The target was a cytochrome c domain-containing protein from a Nitrospirota bacterium. Its binding site spanned helices and loops, where many lysines and arginines accompanied a small nonpolar patch.

Target sequence: MKKLMFGLVLMLCFSFTASADDVKNGEAIFHKKCKACHRLTDGTKVGPGLLGVTKRRSMEWLHRWLQNPKGMIKSGDPIAVALKKKYKKTMRKLKEMQTEQNRKDIIAFLKQNDSAL

Starting binder, a helical miniprotein of 69 residues: NEIKSIIKILKSIVFKMLRFLDDDEDEEYAEARAAFIQANGLDPDQIERIEDILLEIYSSLDDLEQALQ

A model of the two together, with the target as the first chain:
């Protein structure tokens, strides 16, 4: 009984080492792929400034948007349609955003940018 | 001399080039874009590279504009 419980606790400890969101990877993706179009402030570049974006949008919406912006516009999502109308350019569908962990990492970075709000 | 005005003009020109290359089914540029792609034999990877270059140009012009404020 003690050996079985010790083995189970060890297994649970290893299960709890699942990767956390990686803000440094999110920052690296932002600088490489997002910075050309977006400021981390509220100022417009090609697209909107991203200050406060994690307060304005649900996590579900951000995941969908990062994964397939054109698809959201075509589906008639009201926010996506308004963004296309205002900024005149469709946000690019990035290979990096097709990985769920990369989307989590960029959102974690954007949350850090929003943390003083 | 209006360096700031020239930068705004250059940004506008590059932005129009970026809009022209948008993979958007909206008809504004679709026919002209398809003709341009066919005439130059461009594949998706080449289009992505052209877009990356234009985005870097736009970003550099924006950085220059910010530095002059």
């Amino acid at each position: 009984m003690k050996k079985l419980m010790f083995g189970l606790v060890l297994m649970l400890c290893f299960s709890f080492t699942a990767s956390a969101d990686d803000v440094k990877n999110g920052e690296a993706i932002f600088h490489k792929k997002c910075k050309a179009c977006h400021r981390l402030t509220d100022g417009t570049k090609v697209g909107p400034g991203l200050l406060g974006v994690t307060k304005r949008r649900s996590m579900e919406w951000l995941h969908r948007w990062l994964q397939n912006p054109k698809g959201m516009i075509k589906s008639g999502d009201p926010i996506a349609v308004a963004l296309k109308k205002k900024y005149k350019k469709t946000m690019r569908k990035l290979k990096e955003m097709q990985t769920e962990q990369n989307r989590k990492d960029i959102i974690a970075f954007l949350k850090q940018n929003d943390s003083a709000l | 001399n209006e360096i700031k005005s020239i930068i705004k003009i250059l940004k506008s020109i590059v932005f129009k080039m970026l809009r022209f290359l948008d993979d958007d089914e909206d008809e504004e540029y679709a026919e002209a874009r398809a003709a341009f792609i066919q005439a130059n034999g461009l594949d998706p990877d080449q289009i992505e590279r052209i877009e990356d270059i234009l985005l870097e140009i736009y970003s550099s012009l924006d950085d220059l504009e910010q530095a002059l404020q």

All structures and effects on binding described here were computed, not measured. Each variant made substitutions in the reference, the best binder up to that point.

## Variant 1: position 59

Ser59 to Asp altered a residue in the binder's third helix that lay against target Ala36 and hydrogen-bonded to target Lys45. Predicted affinity rose, and the variant became the reference. Asp59 kept the Ala36 contact and formed salt bridges with target Lys35 and Lys45, whose positive charges probably suited a carboxylate better than a hydroxyl.

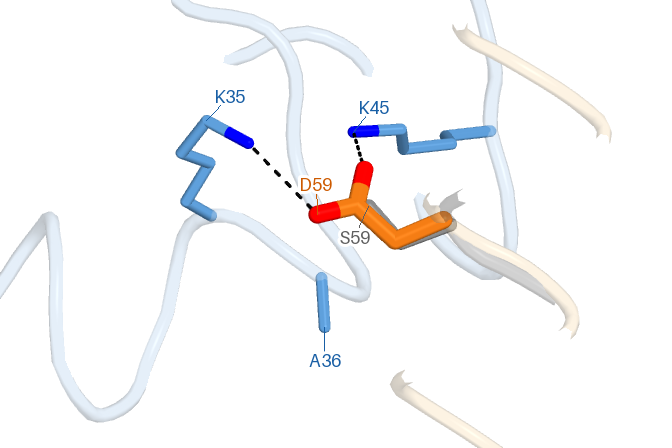
Ser59 to Asp, with the old side chain gray, the new one orange, and target Lys35, Ala36 and Lys45 blue. The close-ups each come from a single predicted structure, whose polar contacts are dashed; the text follows the consensus of the predictions, so the two can differ.

## Variant 2: positions 58 and 67

Tyr58 to Phe was paired with Ala67 to Arg, both in helix 3. Tyr58 rested on target Lys45 and Val46, while Ala67 had no lasting target contact. The pair came out ahead in the prediction and was carried forward. Phe58 touched the same residues and Arg67 found no steady partner, so the contacts did not explain the gain.

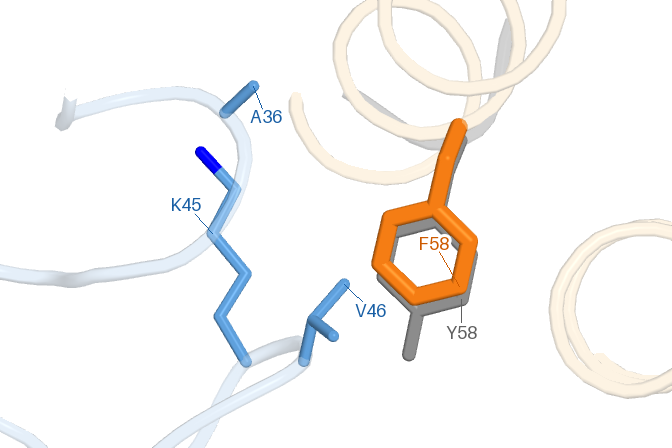
Tyr58 to Phe beside target Ala36, Lys45 and Val46.

## Variant 3: positions 19 and 22

Arg19 to Glu accompanied Asp22 to Ala. In helix 1, Arg19 lay against target Lys88 and hydrogen-bonded to its backbone. In the following loop, Asp22 formed salt bridges with target Lys84 and Lys89 and a hydrogen bond to the Thr90 backbone. Predicted affinity fell sharply, and no reliable binding arrangement emerged. Losing the Asp22 carboxylate was a plausible cause, although neither substitution was tested alone.

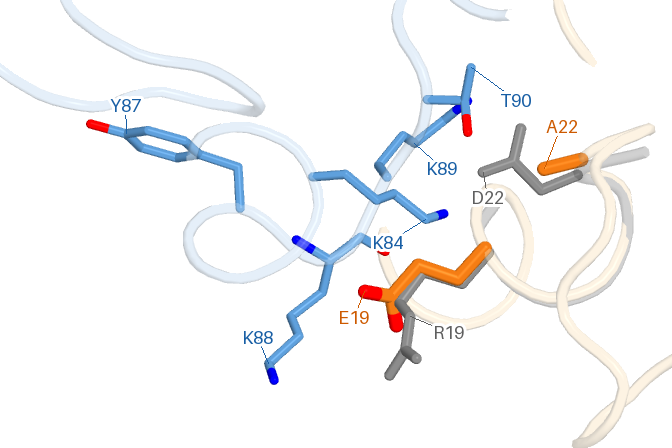
Arg19 to Glu and Asp22 to Ala, overlaid on the reference pose near target Lys84, Lys88, Lys89 and Thr90.

## Variant 4: position 62

Asp62 to Glu lengthened a helix 3 side chain that formed salt bridges with target Arg39 and Lys45. The modelled interaction became much weaker. Glu62 still paired with Arg39 and touched Lys45, but its salt bridge to that lysine was gone. The extra methylene probably misplaced the charge.

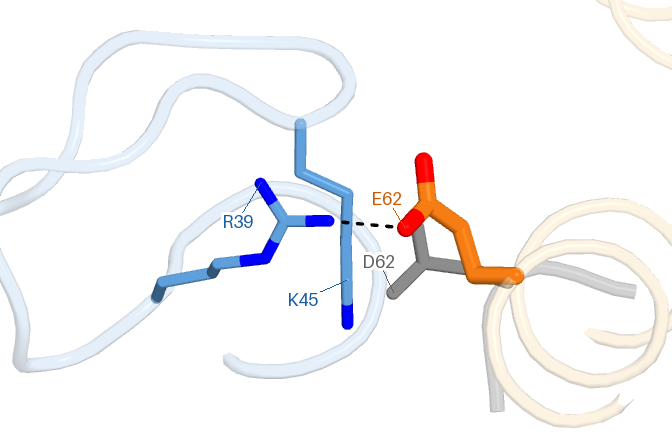
Asp62 to Glu with target Arg39 and Lys45.

## Variant 5: position 15

Phe15 to Tyr added a hydroxyl to a helix 1 ring seated against target Val46 and Lys89. The variant scored far below the reference. Tyr15 kept the Val46 contact and hydrogen-bonded to the backbone of target Tyr87, but left Lys89, while binder Glu51 lost its salt bridge to target Arg92. The new bond may not have repaid the cost of accommodating a polar group.

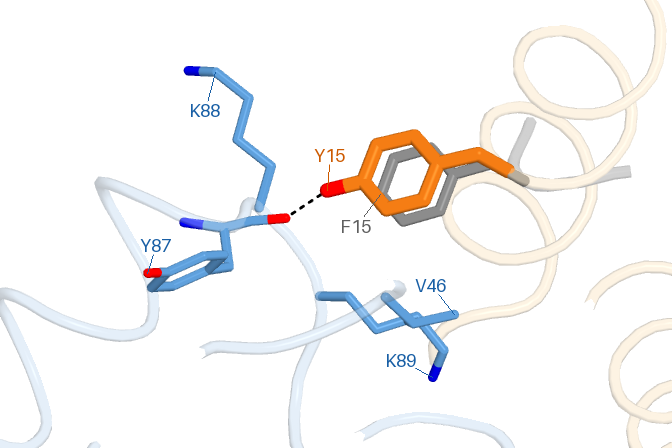
Phe15 to Tyr among target Val46, Tyr87, Lys88 and Lys89.

## Variant 6: positions 59 and 62

Asp59 to Met was combined with Asp62 to Glu. Asp59 paired with target Lys35 and Lys45, and Asp62 with target Arg39 and Lys45. Predicted affinity was far lower, and the binder could not be placed with confidence. Glu62 had already been costly alone, and removing the neighboring charge may have added to the damage.

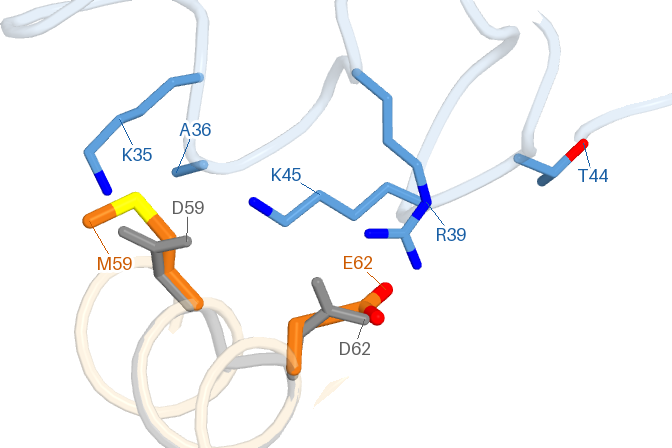
Asp59 to Met and Asp62 to Glu, overlaid on the reference pose near target Lys35, Arg39 and Lys45.

## Variant 7: position 56

Glu56 to Gly removed a helix 3 side chain with no persistent target contact. Predicted affinity was essentially unchanged, and the reference stayed. Gly56 also made no steady contact, suggesting that an acid without a partner had contributed little here.

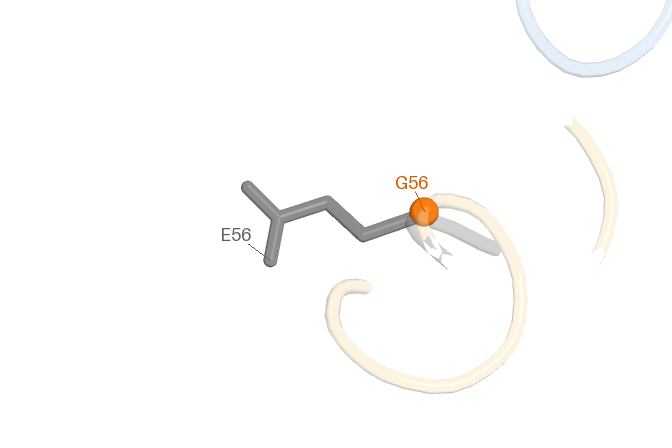
Glu56 to Gly, with no target residue near enough to draw.

## Variant 8: positions 23 and 51

Asp23 to Glu came with Glu51 to Leu. The loop residue Asp23 held target Lys70 through a salt bridge and a backbone hydrogen bond, while Glu51 in helix 3 paired with target Arg92. The variant came out far behind in the prediction. Glu23 only grazed Lys70, and Leu51 lay against Arg92 without balancing its charge. Binder Leu18, Arg19 and Asp22 also lost contacts. New salt bridges from binder Glu48 and Asp52 to target Lys33 apparently could not compensate.

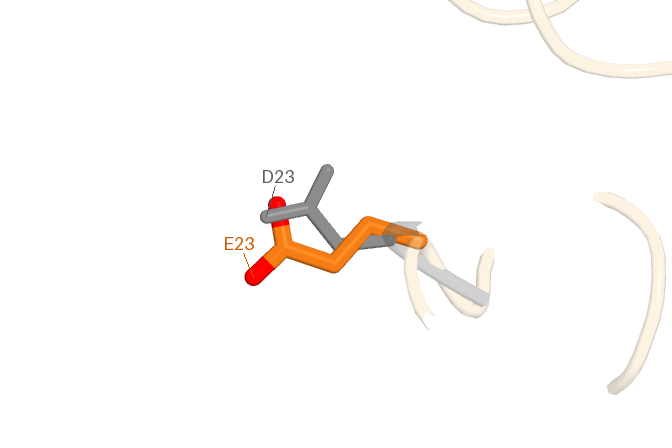
Asp23 to Glu, with the reference binder overlaid on the new pose and no target residue near enough to draw.

## Variant 9: position 55

Leu55 to Phe enlarged a helix 3 residue nestled against target Ala36, Cys37 and Arg92. Predicted affinity fell steeply. Phe55 retained those contacts and reached target Lys89, but binder Glu51 lost its salt bridge to Arg92. The bulkier ring may have crowded that pairing.

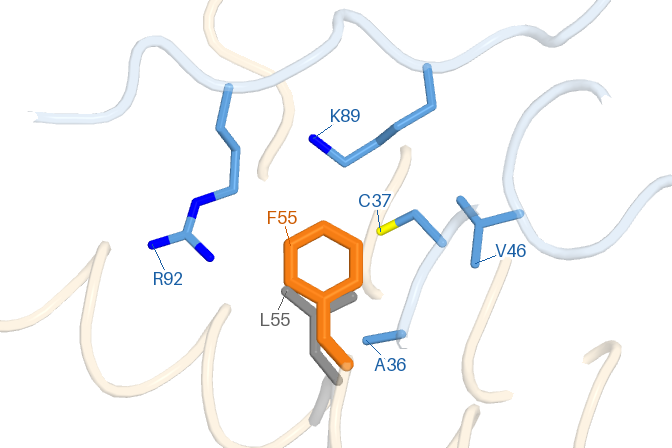
Leu55 to Phe among target Ala36, Cys37, Val46, Lys89 and Arg92.

## Variant 10: positions 23 and 58

Asp23 to Glu was next combined with Phe58 to Trp. Asp23 engaged target Lys70, and Phe58 covered target Lys45 and Val46. The modelled interaction was much weaker. Trp58 kept the same neighbors, while Glu23 kept the backbone hydrogen bond but lost the salt bridge. Both Glu23 variants lacked that bridge, suggesting that length mattered, though the larger ring could also have hurt.

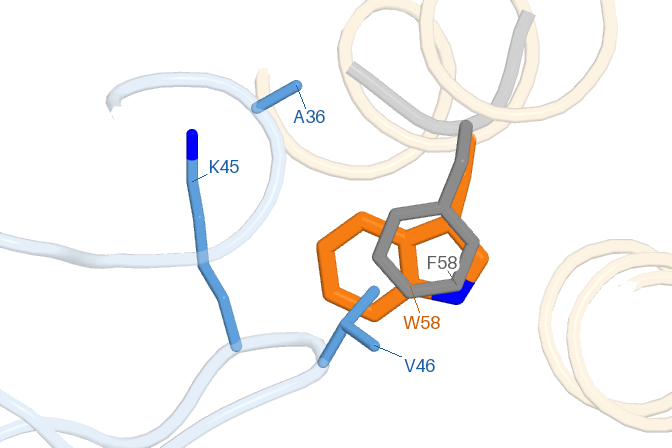
Phe58 to Trp beside target Ala36, Lys45 and Val46.

## Variant 11: positions 19 and 27

Arg19 to Val was made together with Glu27 to Ser. Arg19 contacted target Lys88, and the loop residue Glu27 formed a salt bridge with target Lys84. The variant scored above the reference and replaced it. Val19 scarcely reached Lys88 and Ser27 had no steady partner, but binder Asp22 gained a hydrogen bond to target Thr90, and binder Glu51 a salt bridge to target Lys89. Removing a positive charge near these lysines may have helped, but the substitutions were not separated.

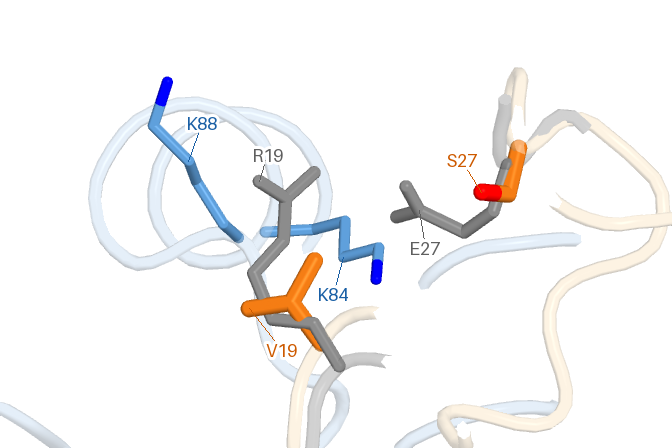
Arg19 to Val and Glu27 to Ser with target Lys84 and Lys88.

## Variant 12: position 22

Asp22 to Asn neutralized the residue that engaged target Lys84, Lys89 and Thr90. Predicted affinity was lower. Asn22 hydrogen-bonded to Lys89 and Thr90 but could not form salt bridges, and a new pairing of binder Asp26 with Lys84 did not make up the difference. Because the amide was similar in size, the loss pointed to charge.

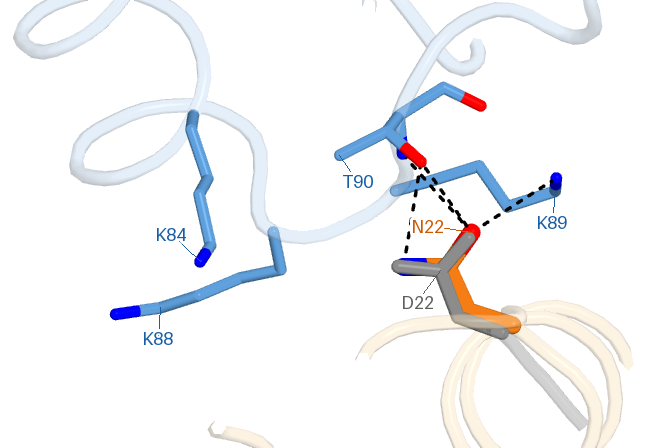
Asp22 to Asn with target Lys84, Lys88, Lys89 and Thr90.

## Variant 13: positions 22 and 59

Asp22 to Tyr and Asp59 to Phe replaced the acids paired with target Lys84 and Lys89, and with target Lys35 and Lys45, respectively. The variant scored far below the reference and yielded no dependable model of the complex. Uncharged rings probably left both lysine clusters without their partners.

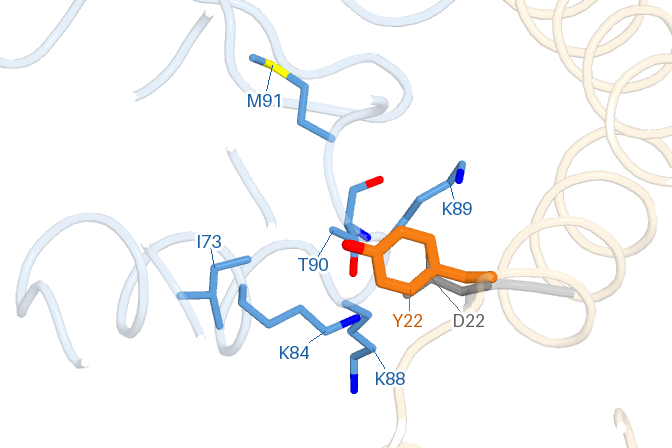
Asp22 to Tyr, overlaid on the reference pose near target Lys84, Lys88, Lys89 and Thr90.

## Variant 14: position 51

Glu51 to Tyr replaced an acid bridging target Lys89 and Arg92. Predicted affinity fell by a wide margin. Tyr51 hydrogen-bonded to Lys89 and leaned on Arg92, while binder Asp22 lost its salt bridge to target Lys84 and part of its hold on Thr90. Added packing elsewhere seemed a poor exchange for these polar interactions.

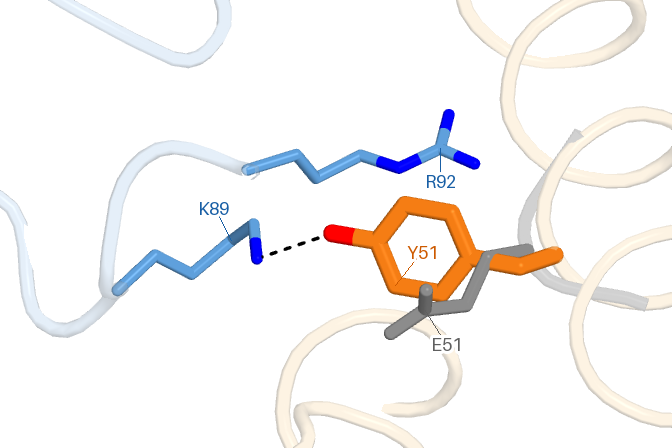
Glu51 to Tyr with target Lys89 and Arg92.

## Variant 15: positions 55 and 59

Leu55 to Ile accompanied Asp59 to Tyr. Leu55 touched target Cys37 and Arg92, and Asp59 paired with target Lys35 and Lys45. The modelled interaction grew far weaker. Ile55 reached only Cys37, and Tyr59 rested on target Lys35 and Ala36 without salt bridges. Lost charge, altered branching or both could have been responsible.

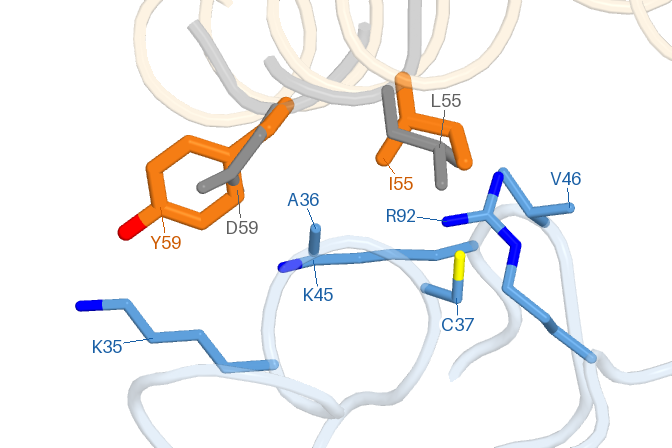
Leu55 to Ile and Asp59 to Tyr near target Lys35, Ala36, Cys37, Lys45 and Arg92.

## Variant 16: position 58

Phe58 to Tyr returned the original residue to its place against target Lys45 and Val46. The variant came out about level in the prediction, and Phe58 was retained. Contacts were unchanged, so the hydroxyl appeared unimportant in this background, a caution against crediting its removal for the gain in variant 2.

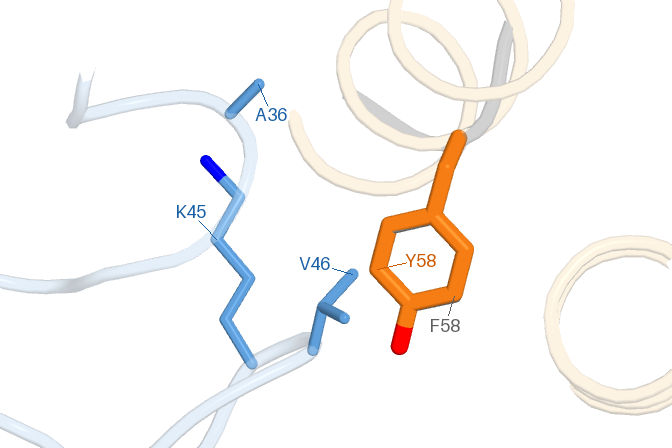
Phe58 to Tyr beside target Ala36, Lys45 and Val46.

## The resulting design

Variant 11 was the best overall, with a confidently modelled interface and a predicted affinity far above that of the starting binder. It carried Arg19 to Val, Glu27 to Ser, Tyr58 to Phe, Ser59 to Asp and Ala67 to Arg.

Final sequence: NEIKSIIKILKSIVFKMLVFLDDDEDSEYAEARAAFIQANGLDPDQIERIEDILLEIFDSLDDLEQRLQ

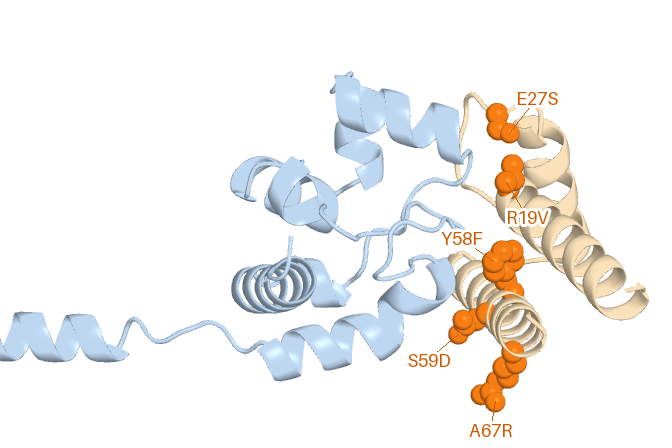
The final complex, with the target pale blue, the binder pale orange and the substituted side chains as orange spheres.

The predictions favored precisely placed acids against this basic site. In the binder's loop, Asp22 engaged target Lys84, Lys89 and Thr90, and Asp23 held target Lys70, with further salt bridges from binder Asp24 and Glu25. Along helix 3, Glu51 paired with target Lys89 and Arg92, Asp59 with target Lys35 and Lys45, and Asp62 with target Arg39 and Lys45. Binder Glu48 and Asp52 also reached Arg92.

Around target Cys37 and Val46, the predictions favored Phe at binder position 15, Leu at 55, and either Phe or Tyr at 58. They disfavored neutralizing Asp22, replacing the key acids with bulky uncharged residues, lengthening Asp62 and possibly Asp23, adding a hydroxyl to Phe15, and enlarging Leu55.